Biochemist: How does a binder grip a surface where exposed aromatic rings sit among acidic side chains? It has to cover the rings without stranding the charges away from water. That is the problem posed by this site on UPF0102 protein G4Y79_17175, from Chloroflexota.

The target sequence is: MPSHTSQLGLYGEQAAVAHLREHGYTIHETNWHCRTGEIDIIAQQDDMLVFVEVKTRRTSGTALAAITPTKRDRIISAVYAYLDAQELDDAAWRIDAISVTIKPHEAPMIQHVEDALDW

The starting minibinder, of 90 residues, is: SKAETVRKIRRSLEFFAKYLAEVYGPKGIEAEVEIVKEEPNRLEIRAALQKNGGEIVYVTLEVDLRDSPASIKDSVRLFANRVLKEARKM

In silico complex, binder last:
């Protein structure tokens, strides 16, 4: 059996993708990795390239938790690596956060914060 | 505040410089990214790239601190894109 990535995490990412598509985003990639980090979802909204960090949880939704400094650094490093590898020299881009709360017998609760990482 | 914006720019440039060193340093490219002029309403940001002691390639950005923080963030991000482009060409 392959090593289990959390079933919670899988459901959360799928819910986040569905949310983005429902709101007119195009999905380019999911679970993109490089040596220095990873990006959960890479999407497009009009001319804006949107990198999305997904947080999934089972308990009631508090405000979207702040991304730790270490996690922030890894996300930004992965963004630079993606932009560099794809040679996206003129792309406007931002980093969003999506919090997904999954409860038994209920539709998931989505909180979407655009431009969630303060520079 | 303008001071808070400058602090965020410095942190962002420091992290970007580390990225350049990690990725391009093994290729013999030395990179310095810094604020070279700081005035009450204006910053001048400069990246200096040098491969194996050769000629230095410069990329610059002037930031008007009176602009919105969102506009400034976009400008710094596009500056980083331009620096990556120059590093790839070396």
């Amino acid at each position: 059996m392959p090593s289990h990535t959390s079933q919670l995490g899988l459901y959360g990412e799928q819910a986040a993708v569905a949310h983005l598509r429902e709101h007119g985003y195009t999905i380019h990639e999911t679970n993109w990795h490089c040596r220095t980090g990873e990006i959960d979802i890479i999407a497009q909204q009009d001319d804006m390239l949107v990198f999305v960090e997904v947080k999934t949880r089972r308990t009631s939704g508090t405000a979207l938790a702040a991304i730790t400094p270490t996690k922030r650094d890894r996300i930004i490093s992965a963004v630079y690596a993606y932009l560099d590898a794809q040679e996206l020299d003129d792309a406007a881009w931002r980093i969003d956060a999506i919090s997904v709360t999954i409860k038994p017998h209920e539709a998931p609760m989505i909180q979407h914060v655009e431009d969630a990482l303060d520079w | 505040s303008k001071a808070e914006t400058v602090r965020k720019i410095r942190r962002s440039l420091e992290f970007f410089a580390k990225y350049l060193a990690e990725v391009y340093g093994p290729k013999g490219i030395e990179a310095e990214v810094e604020i070279v002029k700081e005035e009450p309403n204006r910053l001048e940001i400069r990246a200096a790239l040098q491969k194996n002691g050769g000629e230095i390639v410069y990329v610059t950005l002037e930031v008007d601190l009176r602009d919105s923080p969102a506009s400034i963030k976009d400008s710094v991000r596009l500056f980083a894109n331009r620096v990556l482009k120059e590093a790839r060409k070396m």

Structural biologist: Every structure and outcome here is computed, with no experimental confirmation. Two binder helices face the site. Helix 1 lies against the target helix carrying Y80, helix 2 runs past target D89 and W93, and both reach target W119. Each design is compared with the template, meaning the best sequence so far.

Biochemist: What does K8I/F15H do on helix 1?

Structural biologist: K8 rests against target D118 and W119, forming a salt bridge with the former, while F15 covers target D73, I76, S77 and Y80. The pair is predicted to be helpful and enters the template. I8 keeps both neighbours without the salt bridge, and H15 leaves Y80 but hydrogen bonds to target S77 and the D73 backbone. Histidine may suit this partly polar patch, though neither substitution can be credited alone.

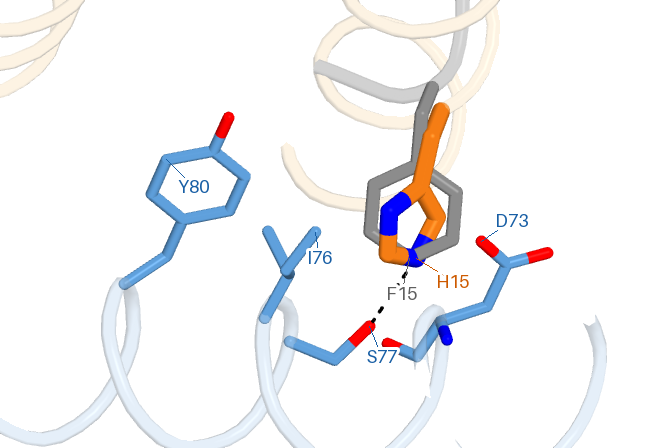
F15H, with the old side chain gray, the new one orange, and target D73, I76, S77 and Y80 blue. The close-ups each come from a single predicted structure, whose polar contacts are dashed; the text goes by what most predictions agree on, which may be fewer bonds.

Biochemist: And K85L, on helix 2?

Structural biologist: K85 lies against target D89. Leucine there is predicted to be harmful. It still touches D89, so the likely cost is losing a positive charge beside an acidic loop.

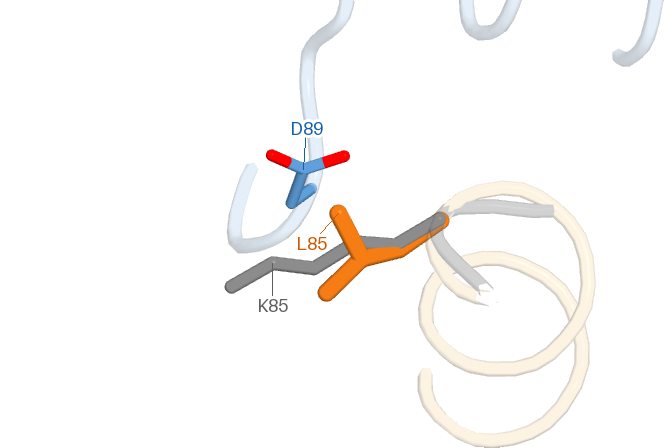
K85L beside target D89.

Biochemist: What about R77M/N81I/R88N?

Structural biologist: R77 lies on target W93, hydrogen bonds to its backbone and pairs with D115. N81 bonds to target W93 and the A91 backbone, and R88 forms salt bridges with target D84 and D89. The combination is predicted to be very harmful. No reliable binding arrangement emerges, perhaps because so many polar links from helix 2 go at once.

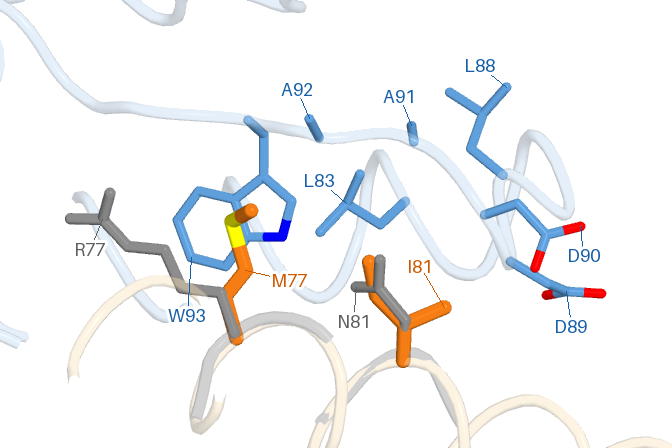
N81I and R77M overlaid on the template's pose, near target D89, A91 and W93.

Biochemist: How does Y19I fare?

Structural biologist: Y19, on helix 1, sits against target Y80 and A81 and hydrogen bonds to D84. This substitution alone is predicted to be strongly harmful. I19 touches target I76, S77 and Y80, and binder A80 now meets Y80 too, but the bond to D84 is gone. A short, branched side chain probably cannot replace the ring's reach and polar tip.

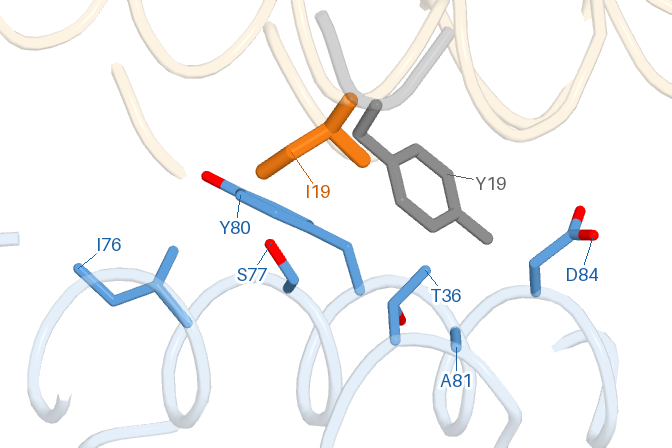
Y19I among target I76, S77, Y80, A81 and D84.

Biochemist: What happens with Y24H, further along that helix?

Structural biologist: Y24 presses against target D84 and hydrogen bonds to it. Histidine is predicted to be helpful, so it joins the template. H24 keeps the bond without the close packing, which suggests that a smaller polar ring satisfies the carboxylate while leaving it more room for water.

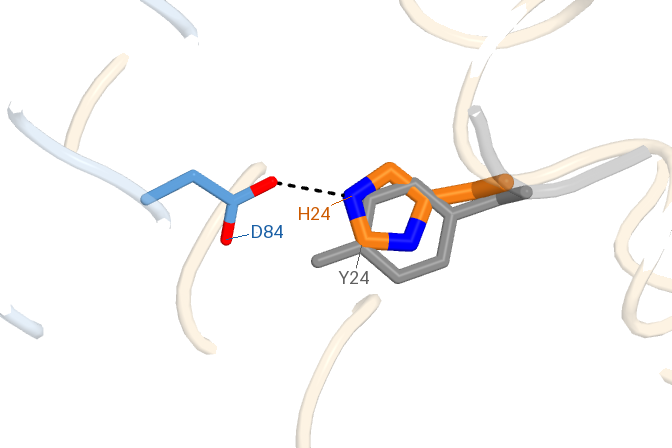
Y24H beside target D84.

Biochemist: And R11W/R77E/K85F?

Structural biologist: R11 sits near the like charge of target R72 and bonds to the D118 backbone. R77 engages target W93 and D115, and K85 touches target D89. Together the substitutions are predicted to be very harmful, and the binder cannot be placed with confidence. Removing three positive charges and adding a negative one plausibly suits this acidic surface poorly.

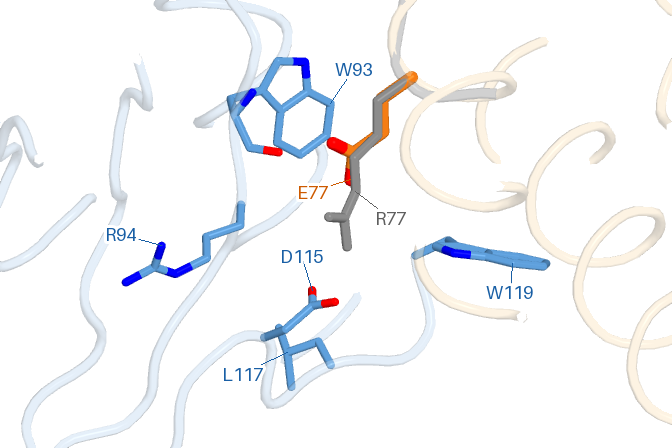
R77E overlaid on the template's pose, near target W93, R94 and D115.

Biochemist: What comes of Y19W/N81K?

Structural biologist: Y19 now touches target S77, Y80 and A81 and bonds to D84, while N81 bonds to target A91 and W93. The prediction is that this pair is strongly harmful. W19 adds contact with target T36 and a bond to the S77 backbone. K81 keeps the A91 bond but loses the one to W93, and binder I8 leaves target D118. Lysine may fit poorly because, unlike an amide, it cannot accept a hydrogen bond, but its effect is not isolated.

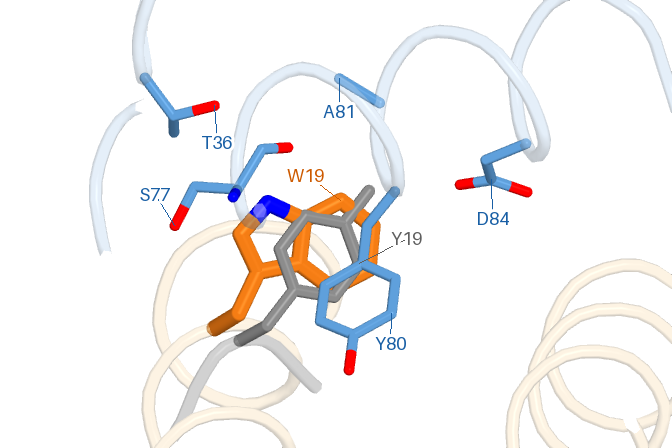
Y19W among target T36, S77, Y80, A81 and D84.

Biochemist: How about I9L/R11K/K73I?

Structural biologist: I9 and K73 both touch target W119. K73 also pairs with target D115 and bonds to the L117 backbone, and R11 bonds to the target's D118 backbone. This set is predicted to be harmful. Neither L9 nor I73 holds a lasting contact, K11 remains near target R72 without the backbone bond, and binder H15 loses target S77. A looser hold around W119 is a likely cause.

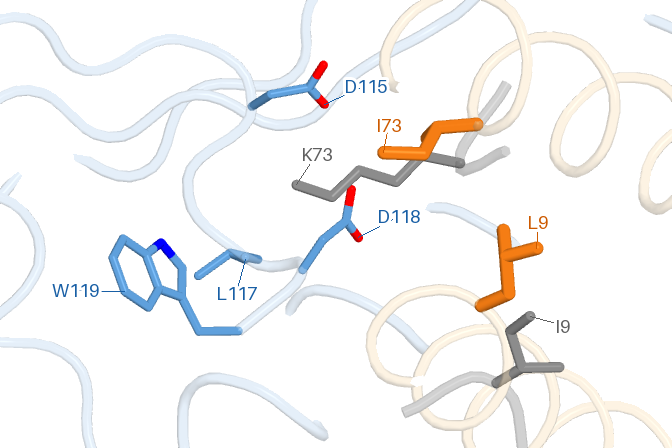
K73I and I9L near target D115, L117, D118 and W119.

Biochemist: What does I9F/L84R/R88K do?

Structural biologist: I9 meets target W119, L84 lies on target Y80 and D84, and R88 bridges target D84 and D89. These substitutions are predicted to be very harmful. Binder R84 and K88 each pair with both acids, but F9 has no stable partner, and binder H24 and N81 lose their bonds to target D84 and W93, respectively. Extra salt bridges apparently do not make up for the disturbed contacts.

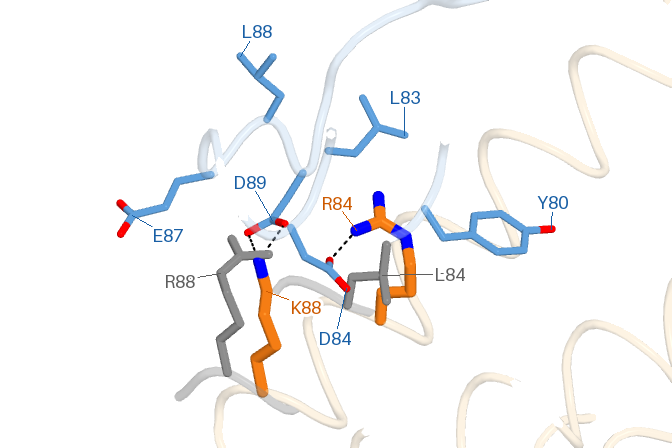
L84R and R88K facing target Y80, L83, D84 and D89.

Biochemist: And Y19K by itself?

Structural biologist: Y19 spans the target helix from S77 to D84. Lysine in its place is predicted to be severely harmful, leaving no dependable model of the complex. As with isoleucine, the missing ring is the probable reason, and a positive charge seems no replacement even near an acid.

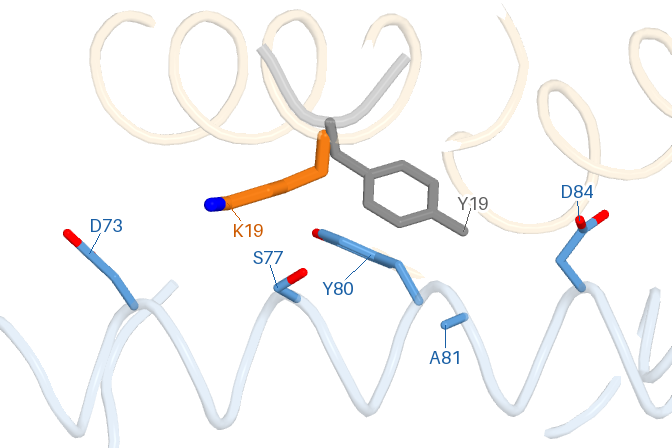
Y19K with target S77, Y80, A81 and D84.

Biochemist: What about R77Y/K85R?

Structural biologist: R77 links to the target's W93 backbone and D115, and K85 borders target D89. The pair is predicted to be highly harmful. Y77 lies against target W93 and W119 but makes neither polar link, R85 still touches D89, and binder I8 loses target D118. I suspect position 77, although the substitutions are not separated.

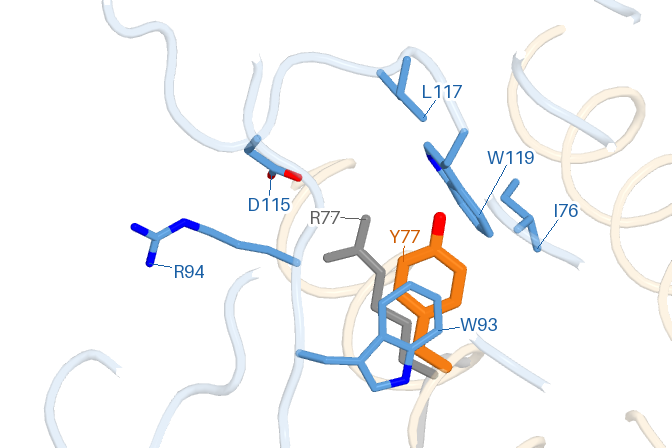
R77Y near target W93, D115 and W119.

Biochemist: How does the design with H24F/R77V come out?

Structural biologist: H24 bonds to target D84, and R77 holds target W93 and D115. Replacing both is predicted to be very harmful. The binder's placement becomes uncertain, so new contacts cannot be read. That neither new side chain can hydrogen bond may be the trouble.

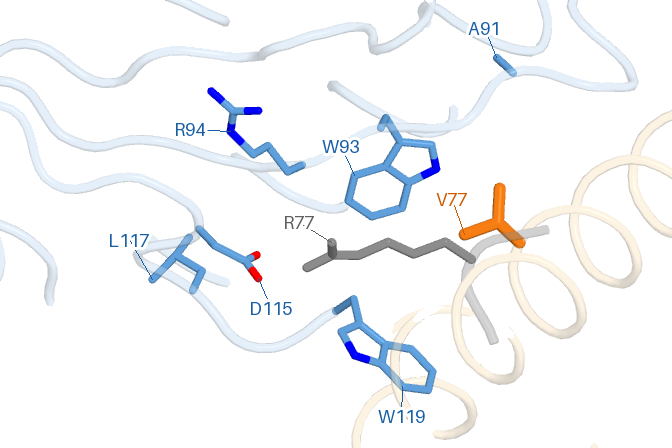
R77V with target W93, R94 and D115.

Biochemist: And F16K/L84A?

Structural biologist: F16 and L84 meet target Y80 from different helices, and L84 also touches target D84. A strongly harmful effect is predicted, again without a trustworthy binding arrangement. Lysine and the much smaller alanine presumably strip away the nonpolar cover for Y80.

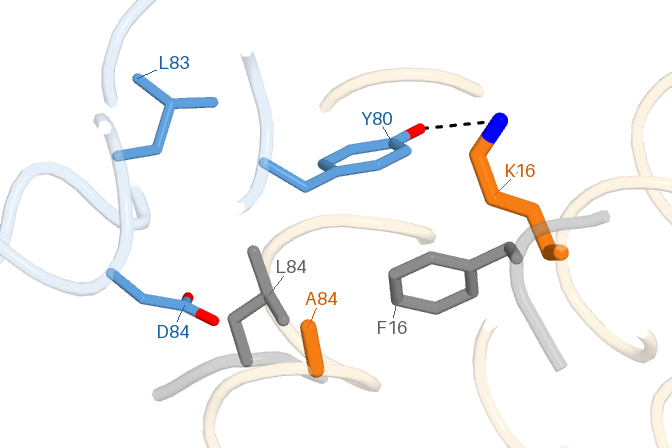
F16K and L84A around target Y80, L83 and D84.

Biochemist: What happens with I8W/K73L/R77L?

Structural biologist: I8 touches target D118 and W119, while K73 and R77 both pair with target D115. The trio is predicted to be very harmful. The binder shifts: W8 only grazes target R72 and D73, both leucines move onto target I76, and L77 also meets Y80. Binder H15 loses target D73. Added bulk and lost charge pairs could each contribute to the displacement.

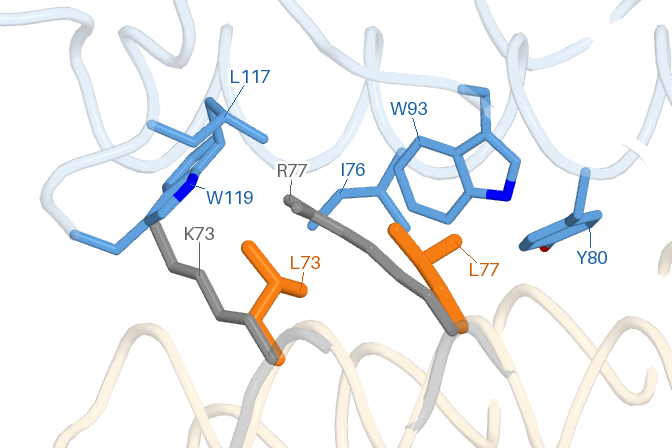
R77L and K73L near target I76, Y80 and W93, with the old binder overlaid on the new pose.

Biochemist: What of Y19M/H24R/R77K?

Structural biologist: Y19 and H24 both bond to target D84, and R77 engages target W93 and D115. This combination is predicted to be strongly harmful. M19 keeps the tyrosine's packing without its bond, R24 forms a salt bridge with D84, and K77 retains W93 but not D115. Binder H15 also loses target S77. Losing the ring at 19 would fit the earlier single substitutions, but it may not be the only cause.

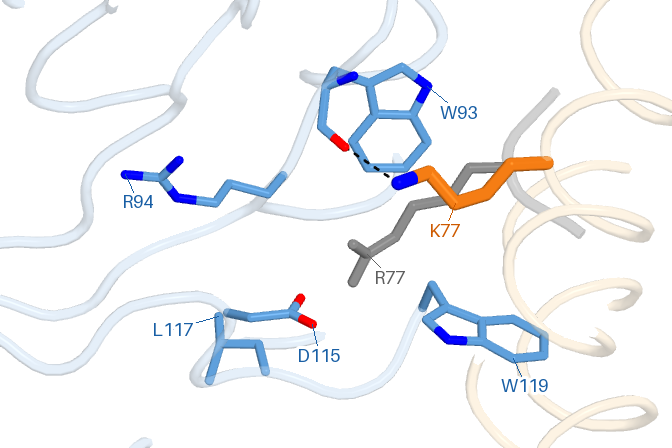
R77K near target W93, R94 and D115.

Biochemist: And Y19W/K73R/N81Q?

Structural biologist: Y19 lies along target S77, Y80 and A81, K73 holds target D115, L117 and W119, and N81 bonds to target A91 and W93. The set is predicted to be helpful, and all three enter the template. W19 covers more surface and bonds to target T36 and the S77 backbone. R73 keeps D115 and W119. Q81 preserves both of the asparagine's bonds, adds one to the target's L88 backbone and touches L83. Meanwhile binder R77 loses its salt bridge, and I8 leaves target D118.

Since Y19W also appears in the harmful pairing with N81K, its companions evidently matter. A longer amide at 81 may reach further while still both donating and accepting hydrogen bonds, though no substitution earns the credit alone.

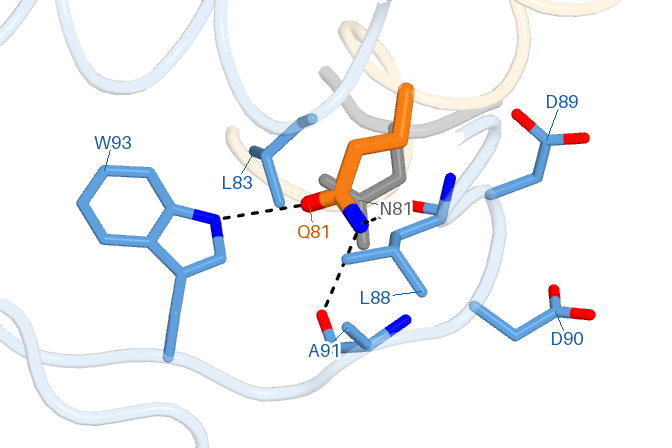
N81Q among target L83, L88, D89, A91 and W93.

Biochemist: What does R77Q do in this template?

Structural biologist: R77 now rests on target W93 and bonds to its backbone. Glutamine is predicted to be harmless, leaving things about level, and the template keeps arginine. Q77 touches W93 without the bond, so neither that bond nor the charge seems essential in this setting.

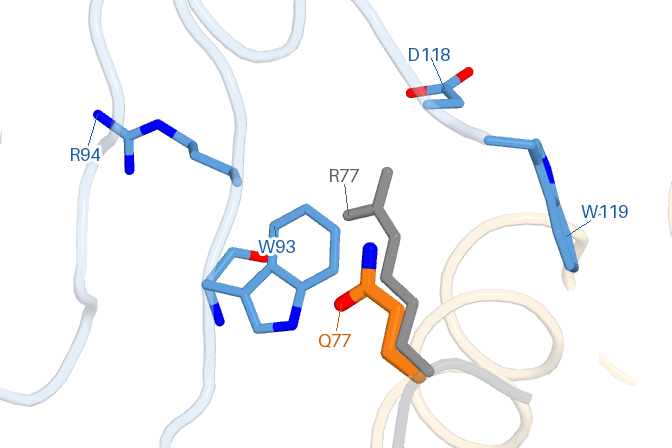
R77Q near target W93, R94 and W119.

Biochemist: And R77L?

Structural biologist: It replaces the same arginine on target W93, and it is predicted to be harmful. L77 still touches W93, while binder Q81 loses target D89, R73 gains target L117 and R11 pairs with target D73. Glutamine also lacks the backbone bond, so that loss cannot explain the difference. Perhaps a polar side chain is better tolerated beside the target's backbone.

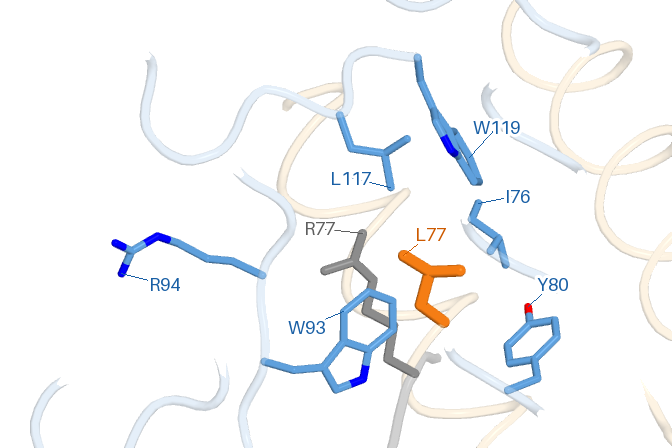
R77L near target Y80, W93, L117 and W119.

Biochemist: Which design is best overall?

Structural biologist: The one carrying K8I/F15H/Y19W/Y24H/K73R/N81Q. It is predicted to be far better than the start, and its interface is modelled with confidence.

Its sequence is: SKAETVRIIRRSLEHFAKWLAEVHGPKGIEAEVEIVKEEPNRLEIRAALQKNGGEIVYVTLEVDLRDSPASIRDSVRLFAQRVLKEARKM

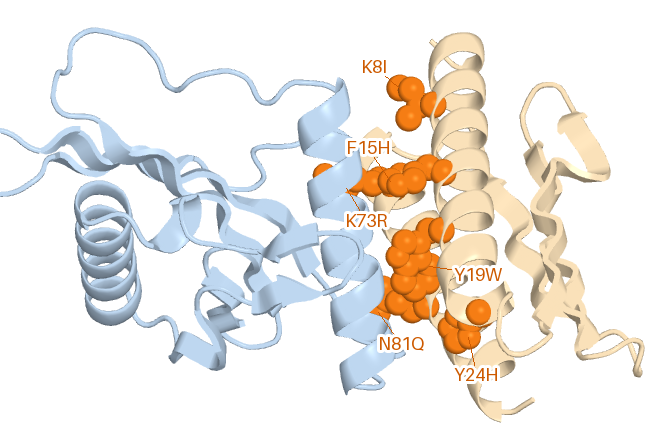
The whole final complex, with the target pale blue, the binder pale orange and side chains that differ from the start as orange spheres.

Biochemist: So what does this target want from a binder?

Structural biologist: The predictions favor covered aromatic rings with well-placed polar partners around them. Binder I8, I9, S12, I72 and V76 surround target W119, while a long positive side chain at 73 lies on that ring and pairs with target D115. Target Y80 is covered by binder F16 and by a large aromatic residue at 19 that can also donate a hydrogen bond. Histidines at 15 and 24 supply compact partners for target S77 and D84.

Along helix 2, the predictions favor an amide at 81 for the target's loop backbone and W93, positive residues at 85 and 88 beside its acids, and arginine or glutamine at 77. The clearest things to avoid are losing the ring at 19 and putting leucine at 77 or 85. The combined substitutions also caution against uncovering Y80 or W119, removing several polar links together, or adding salt bridges at the expense of existing hydrogen bonds.